# Side-chain replacements in a minibinder against a CBS domain-containing protein

The target is a CBS domain-containing protein from Saprospiraceae.

Target sequence: MDSSKPVSTIMTRTLVVIKPNDPIEVVHNLFEKNNFHHMPVVDHNKLVGIVSKTDYLKIRHMLATTWSGETICQEMYKDMIAEDIMTRDPLIIEPADTIGLAADIFRANALHALPVVEDGELVGIVTSHDLLTYAYQEAF

Starting binder sequence: NRQREIFLRIFRKIRRFFRENYNDGDEDFFGGLSLEDFLRRIFRQMKYFFLGDDDDDDEDEFEAAQQ

Predicted complex (target, then binder):
Amino acid sequence: MDSSKPVSTIMTRTLVVIKPNDPIEVVHNLFEKNNFHHMPVVDHNKLVGIVSKTDYLKIRHMLATTWSGETICQEMYKDMIAEDIMTRDPLIIEPADTIGLAADIFRANALHALPVVEDGELVGIVTSHDLLTYAYQEAF
Amino acid sequence: NRQREIFLRIFRKIRRFFRENYNDGDEDFFGGLSLEDFLRRIFRQMKYFFLGDDDDDDEDEFEAAQQ
């Protein structure tokens, strides 16, 4: 794996993003219909957070399990939005940052995705899976 | 930590919902508990499930979340 290459060579550029006030049902449907595990949260063209499928599922299970009454759970679930469940102010990188830097960040933190930001704008996302895919392709 | 921040944010939203829509006169709904004792039980259950944390300082953390 050539870890000196920029992350722009492996990042996902076609993104599905959500807004802070998007209902949790939107988050649910997007994760169910797609294979990605992370969605950036963008407010007026500014990255403000990231939602992971793992965190979403933990929260959904927590709410479903906390009490036996489904009605209360559903009423609170209706009022939940992406901003409630997102990681705020996520770590970011730039397109020119190296794959090696991204790998170091993933190894040093409990992270699996990094938004890629250029000049204050979200331009991509890189995942630990992307790094693994690149390393595998290089070996063969 | 990130997950604790998310947990507290969600709990504050749930607490606001109950305080706006219910009071101590709704004890049948809360299984005989006062509203505040119901919220304390919910806090502990949610914390355990989301964070896996089972320490005995839950009351102090509950009070800190009252901000």

All structures and changes in binding described here come from prediction, not measurement.

## The binder's first helix and connecting loop

The first mutant changes Phe29 to Tyr in the binder's loop. Versus the incumbent (the best design so far, here the starting one), it is predicted to be an equally good binder. Either ring rests against target Ile72, and the added hydroxyl finds no partner, so Phe29 stays.

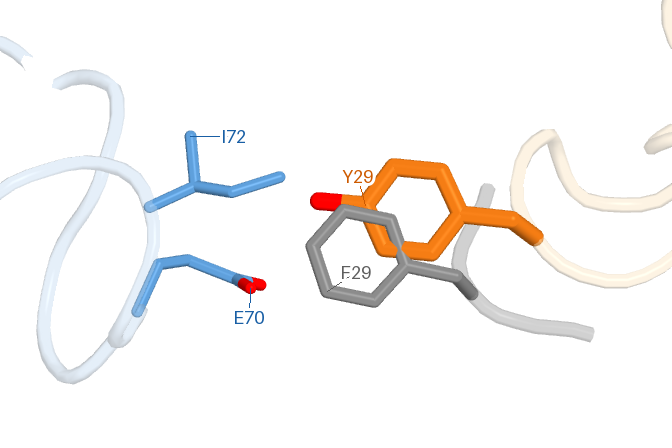
Phe29 to Tyr, with the old side chain in gray, the new one in orange, and target Glu70 and Ile72 in blue. Dashes in these pictures mark polar contacts in a single prediction; some don't hold up in repeat predictions, and the text doesn't count them.

Under Gln3 to Tyr and Lys13 to Phe, both in the first helix, the predicted affinity moves downward. Gln3 hydrogen-bonds to target Asp55 and Lys58, which tyrosine only grazes. Phe13 reaches target Met76 and Met80 but gives up lysine's salt bridge to Asp84 and hydrogen bond to the Asp79 backbone. The added nonpolar contact apparently cannot repay these polar losses.

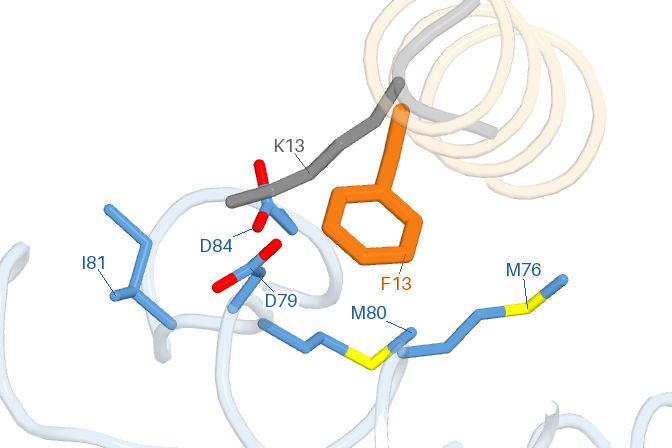
Lys13 to Phe among target Met76, Asp79, Met80 and Asp84.

Given Arg2 to Gln and Ile6 to Gly, binding is expected to be greatly diminished. In the incumbent, Arg2 pairs with target Asp55 and Ile6 lies against target Ile85 and Met86. The mutant cannot be placed reliably, but the missing charge, lost hydrophobic bulk and glycine's tendency to loosen helices could all contribute.

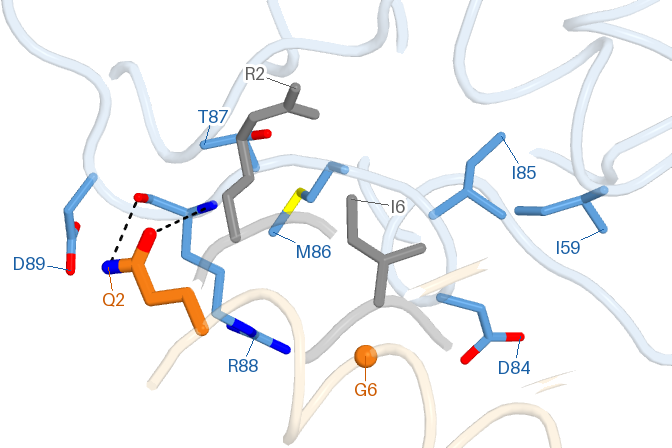
Arg2 to Gln and Ile6 to Gly near target Ile85, Met86 and Thr87.

The Phe29 to Trp mutant should, by prediction, bind the target much as the incumbent does. The larger ring only brushes target Ile72, suggesting that the loop's original contact there is worth little.

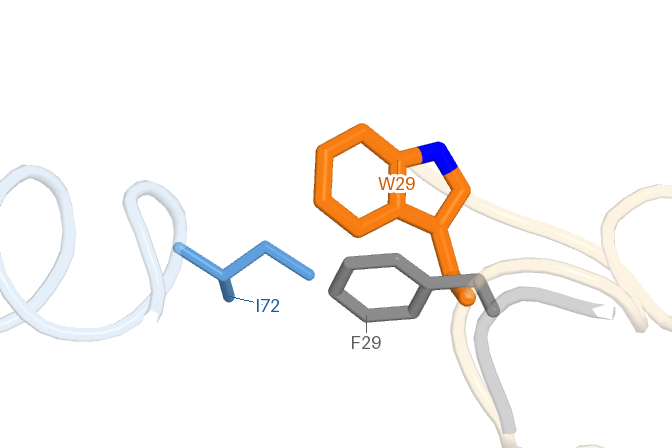
Phe29 to Trp beside target Ile72.

Versus the incumbent, the variant with Ile6 to Leu and Arg9 to Phe is predicted to be much the weaker binder. Arg9 donates hydrogen bonds to the target backbone at Glu83, Asp84 and Met86, which a phenyl ring cannot do. No dependable complex emerges, and that loss cannot be separated from the reshaping of binder position 6.

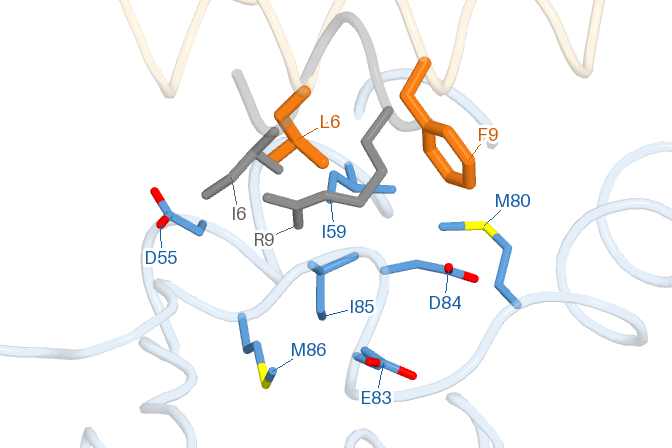
Ile6 to Leu and Arg9 to Phe near target Glu83, Asp84, Ile85 and Met86.

Under Ile10 to Lys and Phe29 to Met, the computed affinity moves sharply downward, and the binding geometry becomes uncertain. Ile10 sits against target Ile59 and Met80. Because binder position 29 tolerates other replacements, a charge forced into this hydrophobic patch is the likelier cause.

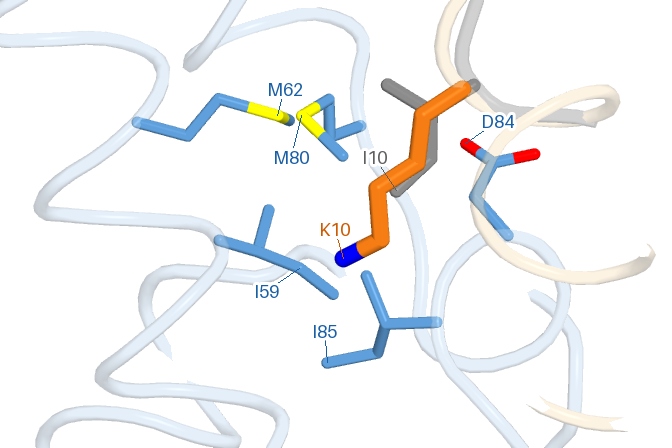
Ile10 to Lys, laid onto the incumbent's pose, near target Ile59, Met62 and Met80.

## The binder's second helix and the target's helical face

Given Ile42 to Val and Phe50 to Met, both in the second helix, the model expects essentially unaltered binding. The shorter Val42 keeps target Trp67 but loses Thr66. Met50 preserves the backbone hydrogen bond to target Lys58 and the packing against Lys58, Ile59 and Met62, so a flexible hydrophobic chain seems able to stand in for the ring. Neither replacement is kept.

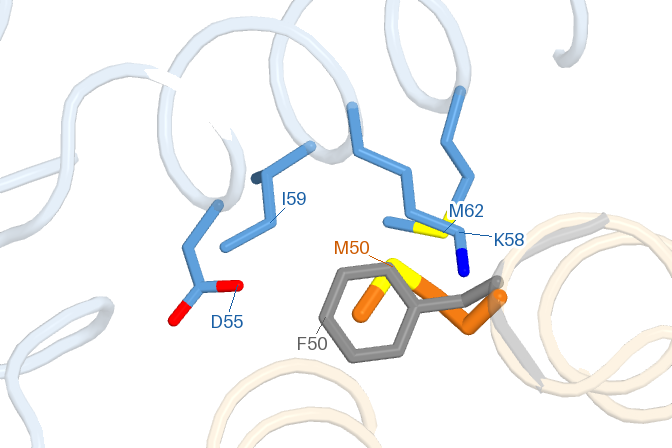
Phe50 to Met against target Lys58, Ile59 and Met62.

The mutant with Phe29 to Leu and Phe49 to Leu is predicted to bind the target more avidly than the incumbent. Leu29 has no lasting target contact, while Leu49 retains target Met62 and Thr65 but leaves His61. Elsewhere, binder Phe7 gains target Met62, and binder Gln3 loses its bond to target Lys58. A smaller side chain may let the helices settle around Met62, though neither replacement can be credited alone. Both are carried forward.

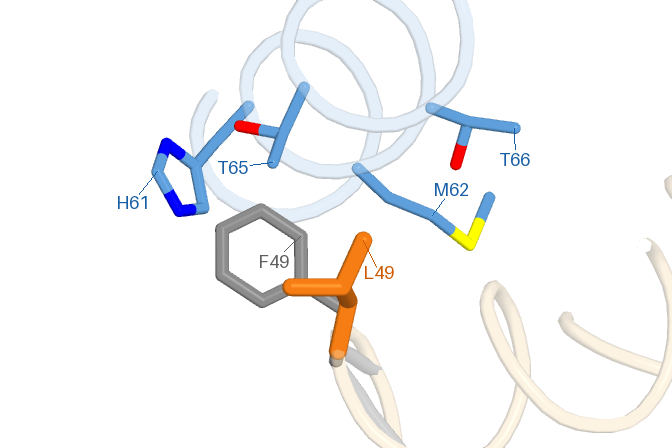
Phe49 to Leu beside target His61, Met62 and Thr65.

## The hydrophobic core and its margins

Versus this new incumbent, the variant with Ile6 to Leu and Ile10 to Leu is modelled as the weaker binder. Leu6 trades target Met86 for Asp55, and Leu10 keeps target Ile59 but loses Met62 and Met80. Binder Arg2 also abandons its salt bridge, turning toward target Asp89 and Leu91. Since leucine and isoleucine are isomers, shape appears to matter here beyond hydrophobicity.

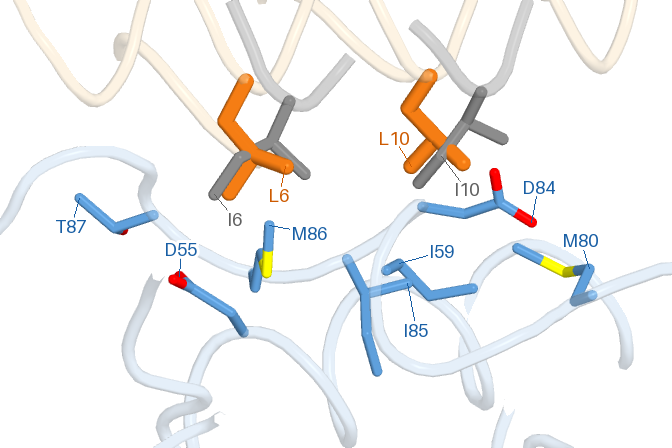
Ile6 to Leu and Ile10 to Leu among target Asp55, Ile59, Met80 and Ile85.

Under Gly25 to Tyr, in the loop, the predicted affinity hardly moves. Neither residue holds a contact with the target. Target Trp67 exchanges binder Ile14 and Met46 for Phe38, with no evident net benefit.

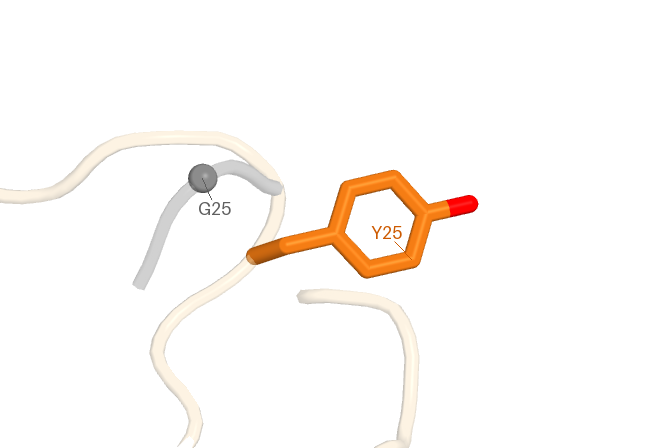
Gly25 to Tyr, with the old binder laid onto the new pose and no target residue near enough to draw.

Given Gln45 to Met, in the second helix, binding is expected to be about the same. Both side chains lean on target Thr66, a contact that seems indifferent to whether an amide or a thioether supplies it.

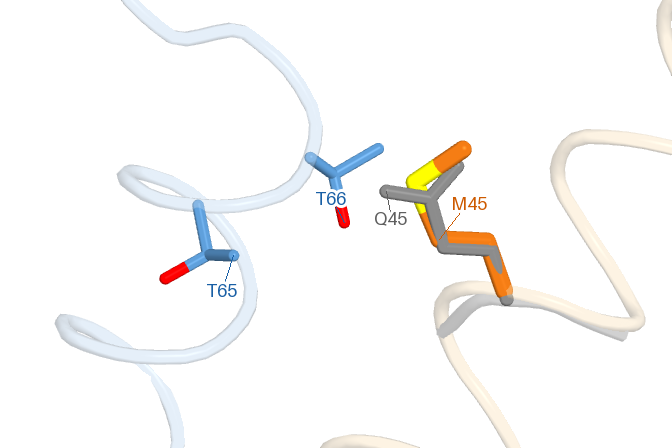
Gln45 to Met beside target Thr65 and Thr66.

The mutant with Arg2 to Leu and Ile10 to Leu is predicted to bind far less avidly than the incumbent. Leu2 still touches target Thr87 but cannot form the salt bridge with Asp55, and target Met62 loses contact with binder positions 7 and 10. Both Leu10 mutants share these losses, which suggests that they matter without showing which matters more.

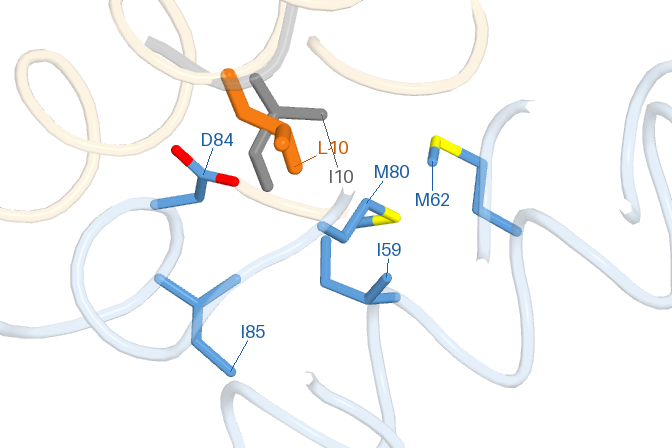
Ile10 to Leu among target Ile59, Met62 and Met80.

Versus the incumbent, the variant with Phe17 to Tyr and Phe18 to Trp, late in the first helix, is computed to be an equally good binder. Tyr17 keeps target Glu75 and Met76. Trp18 retains target Ile72 but releases Trp67, which binder Leu29, Leu33 and Phe38 now engage, perhaps in compensation. Both phenylalanines stay.

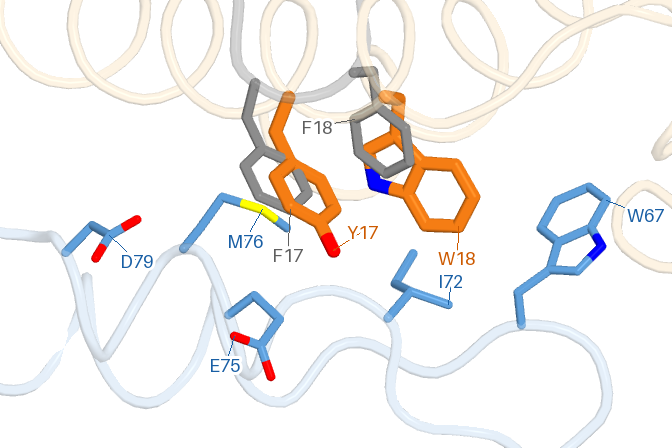
Phe17 to Tyr and Phe18 to Trp near target Trp67, Ile72, Glu75 and Met76.

Under Phe18 to Asp alone, the predicted affinity falls steeply, and no trustworthy arrangement of the complex is found. The original ring lies against target Trp67 and Ile72. A short carboxylate would cover these poorly and is costly to strip of water, which may explain why tryptophan is tolerated and aspartate is not.

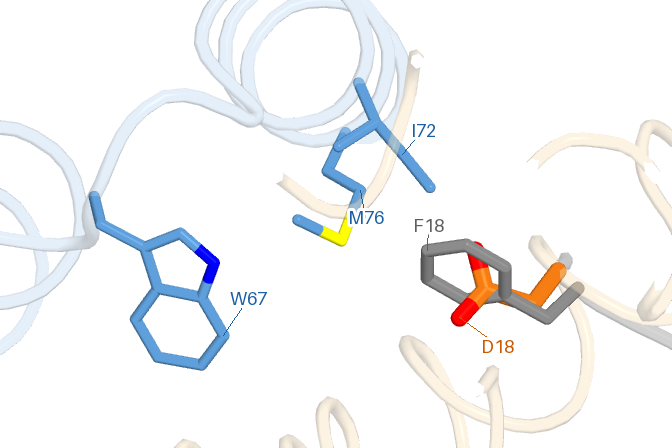
Phe18 to Asp near target Trp67, Ile72 and Met76.

## Contacts around the target's loops

Given Arg9 to Ser and Phe50 to Tyr, the model expects roughly unaltered binding. Tyr50 reproduces phenylalanine's contacts. Ser9 bonds only to the backbone of target Asp84, but also removes a positive charge from beside target Arg88. That relief, or a contribution from the tyrosine, may offset the lost hydrogen bonds. The incumbent stands.

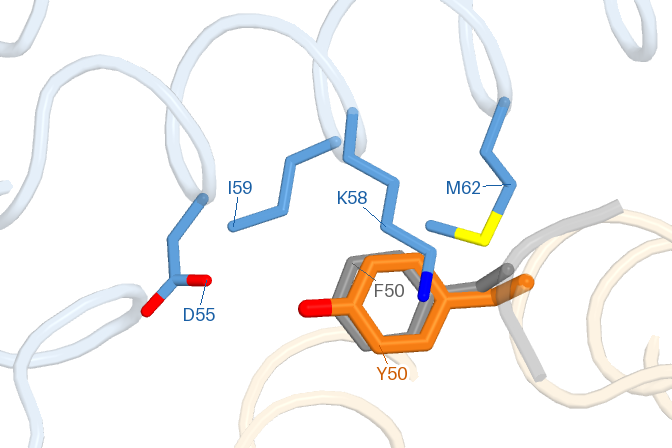
Phe50 to Tyr against target Lys58, Ile59 and Met62.

The Arg9 to Lys mutant should, by prediction, bind less avidly than the incumbent. Lysine keeps the hydrogen bond to the backbone of target Glu83 but loses those to Asp84 and Met86. Unlike serine, it still puts a like charge near target Arg88, so it plausibly bears arginine's repulsion without the full hydrogen bonding of a guanidinium group.

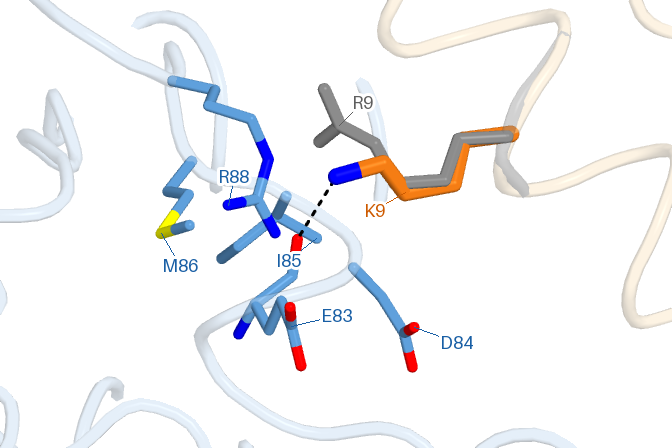
Arg9 to Lys near target Glu83, Asp84, Met86 and Arg88.

Versus the incumbent, the Ile6 to Ser variant is predicted to be a far weaker binder. Its position on the target is unresolved, but a small polar residue presumably cannot cover target Ile85 and Met86 as isoleucine does. This replacement isolates a sensitivity at binder position 6 that the paired ones only suggest.

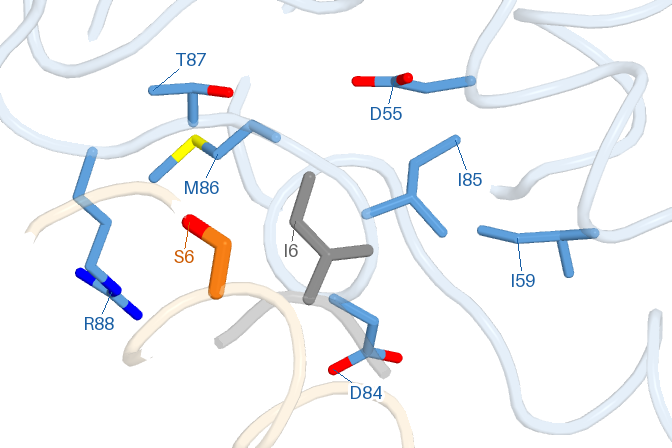
Ile6 to Ser near target Ile59, Ile85 and Met86.

Under Ile42 to Lys, the predicted affinity moves upward. Lysine preserves the packing against target Thr66 and Trp67, and adds a hydrogen bond to the Thr66 backbone and a salt bridge with Glu70 in a target loop. Its methylenes apparently do the work of isoleucine, while its amine offers what neither isoleucine nor valine can. Binder Tyr22 and Phe38 also meet target Ile72 and Trp67, respectively, and binder Gln3 regains target Lys58. The replacement is kept.

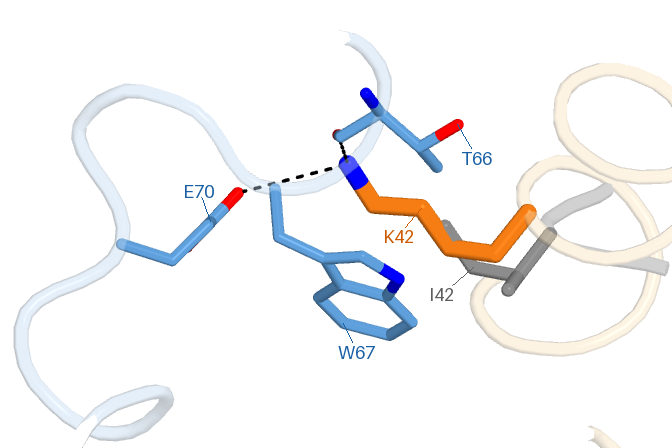
Ile42 to Lys beside target Thr66, Trp67 and Glu70.

## The interface as a whole

The best design combines Phe29 to Leu, Ile42 to Lys and Phe49 to Leu. It is predicted to bind far better than the starting design, through a confidently modelled interface.

Final binder sequence: NRQREIFLRIFRKIRRFFRENYNDGDEDLFGGLSLEDFLRRKFRQMKYLFLGDDDDDDEDEFEAAQQ

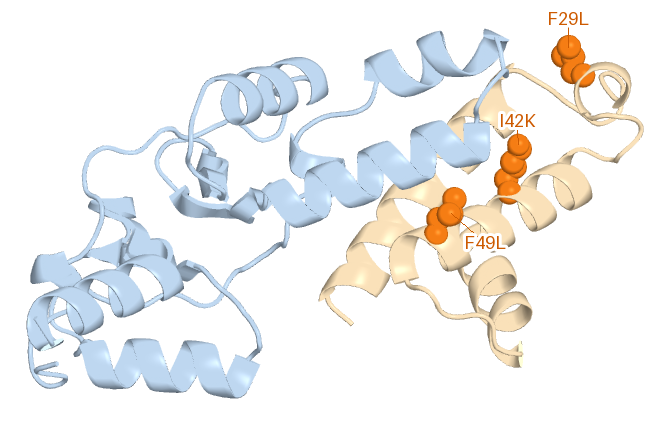
The final complex, with the target in pale blue, the binder in pale orange and the replaced side chains as orange spheres.

The predictions favor a closely fitted hydrophobic core. Binder positions 6 and 10 do best with isoleucine, covering target Ile59, Met62, Met80, Ile85 and Met86. Aromatic residues suit binder positions 17 and 18, against target Trp67, Ile72 and Met76. Binder position 50 appears to accept phenylalanine, tyrosine or methionine, and leucines at 29 and 49 are favored as a pair.

Around this core, the predictions favor polar side chains with specific partners: binder Arg2 with target Asp55, Gln3 with target Asp55 and Lys58, Lys13 with target Asp84, and Lys42 with target Glu70. At binder position 9, arginine serves the target backbone better than lysine, although serine is tolerated alongside Tyr50. The changes to avoid are small or charged residues at binder positions 6, 10 and 18 and, on the evidence of paired replacements, leucine for the core isoleucines or nonpolar groups in place of salt bridges. Added bulk at loop positions 25 and 29 brings no predicted gain.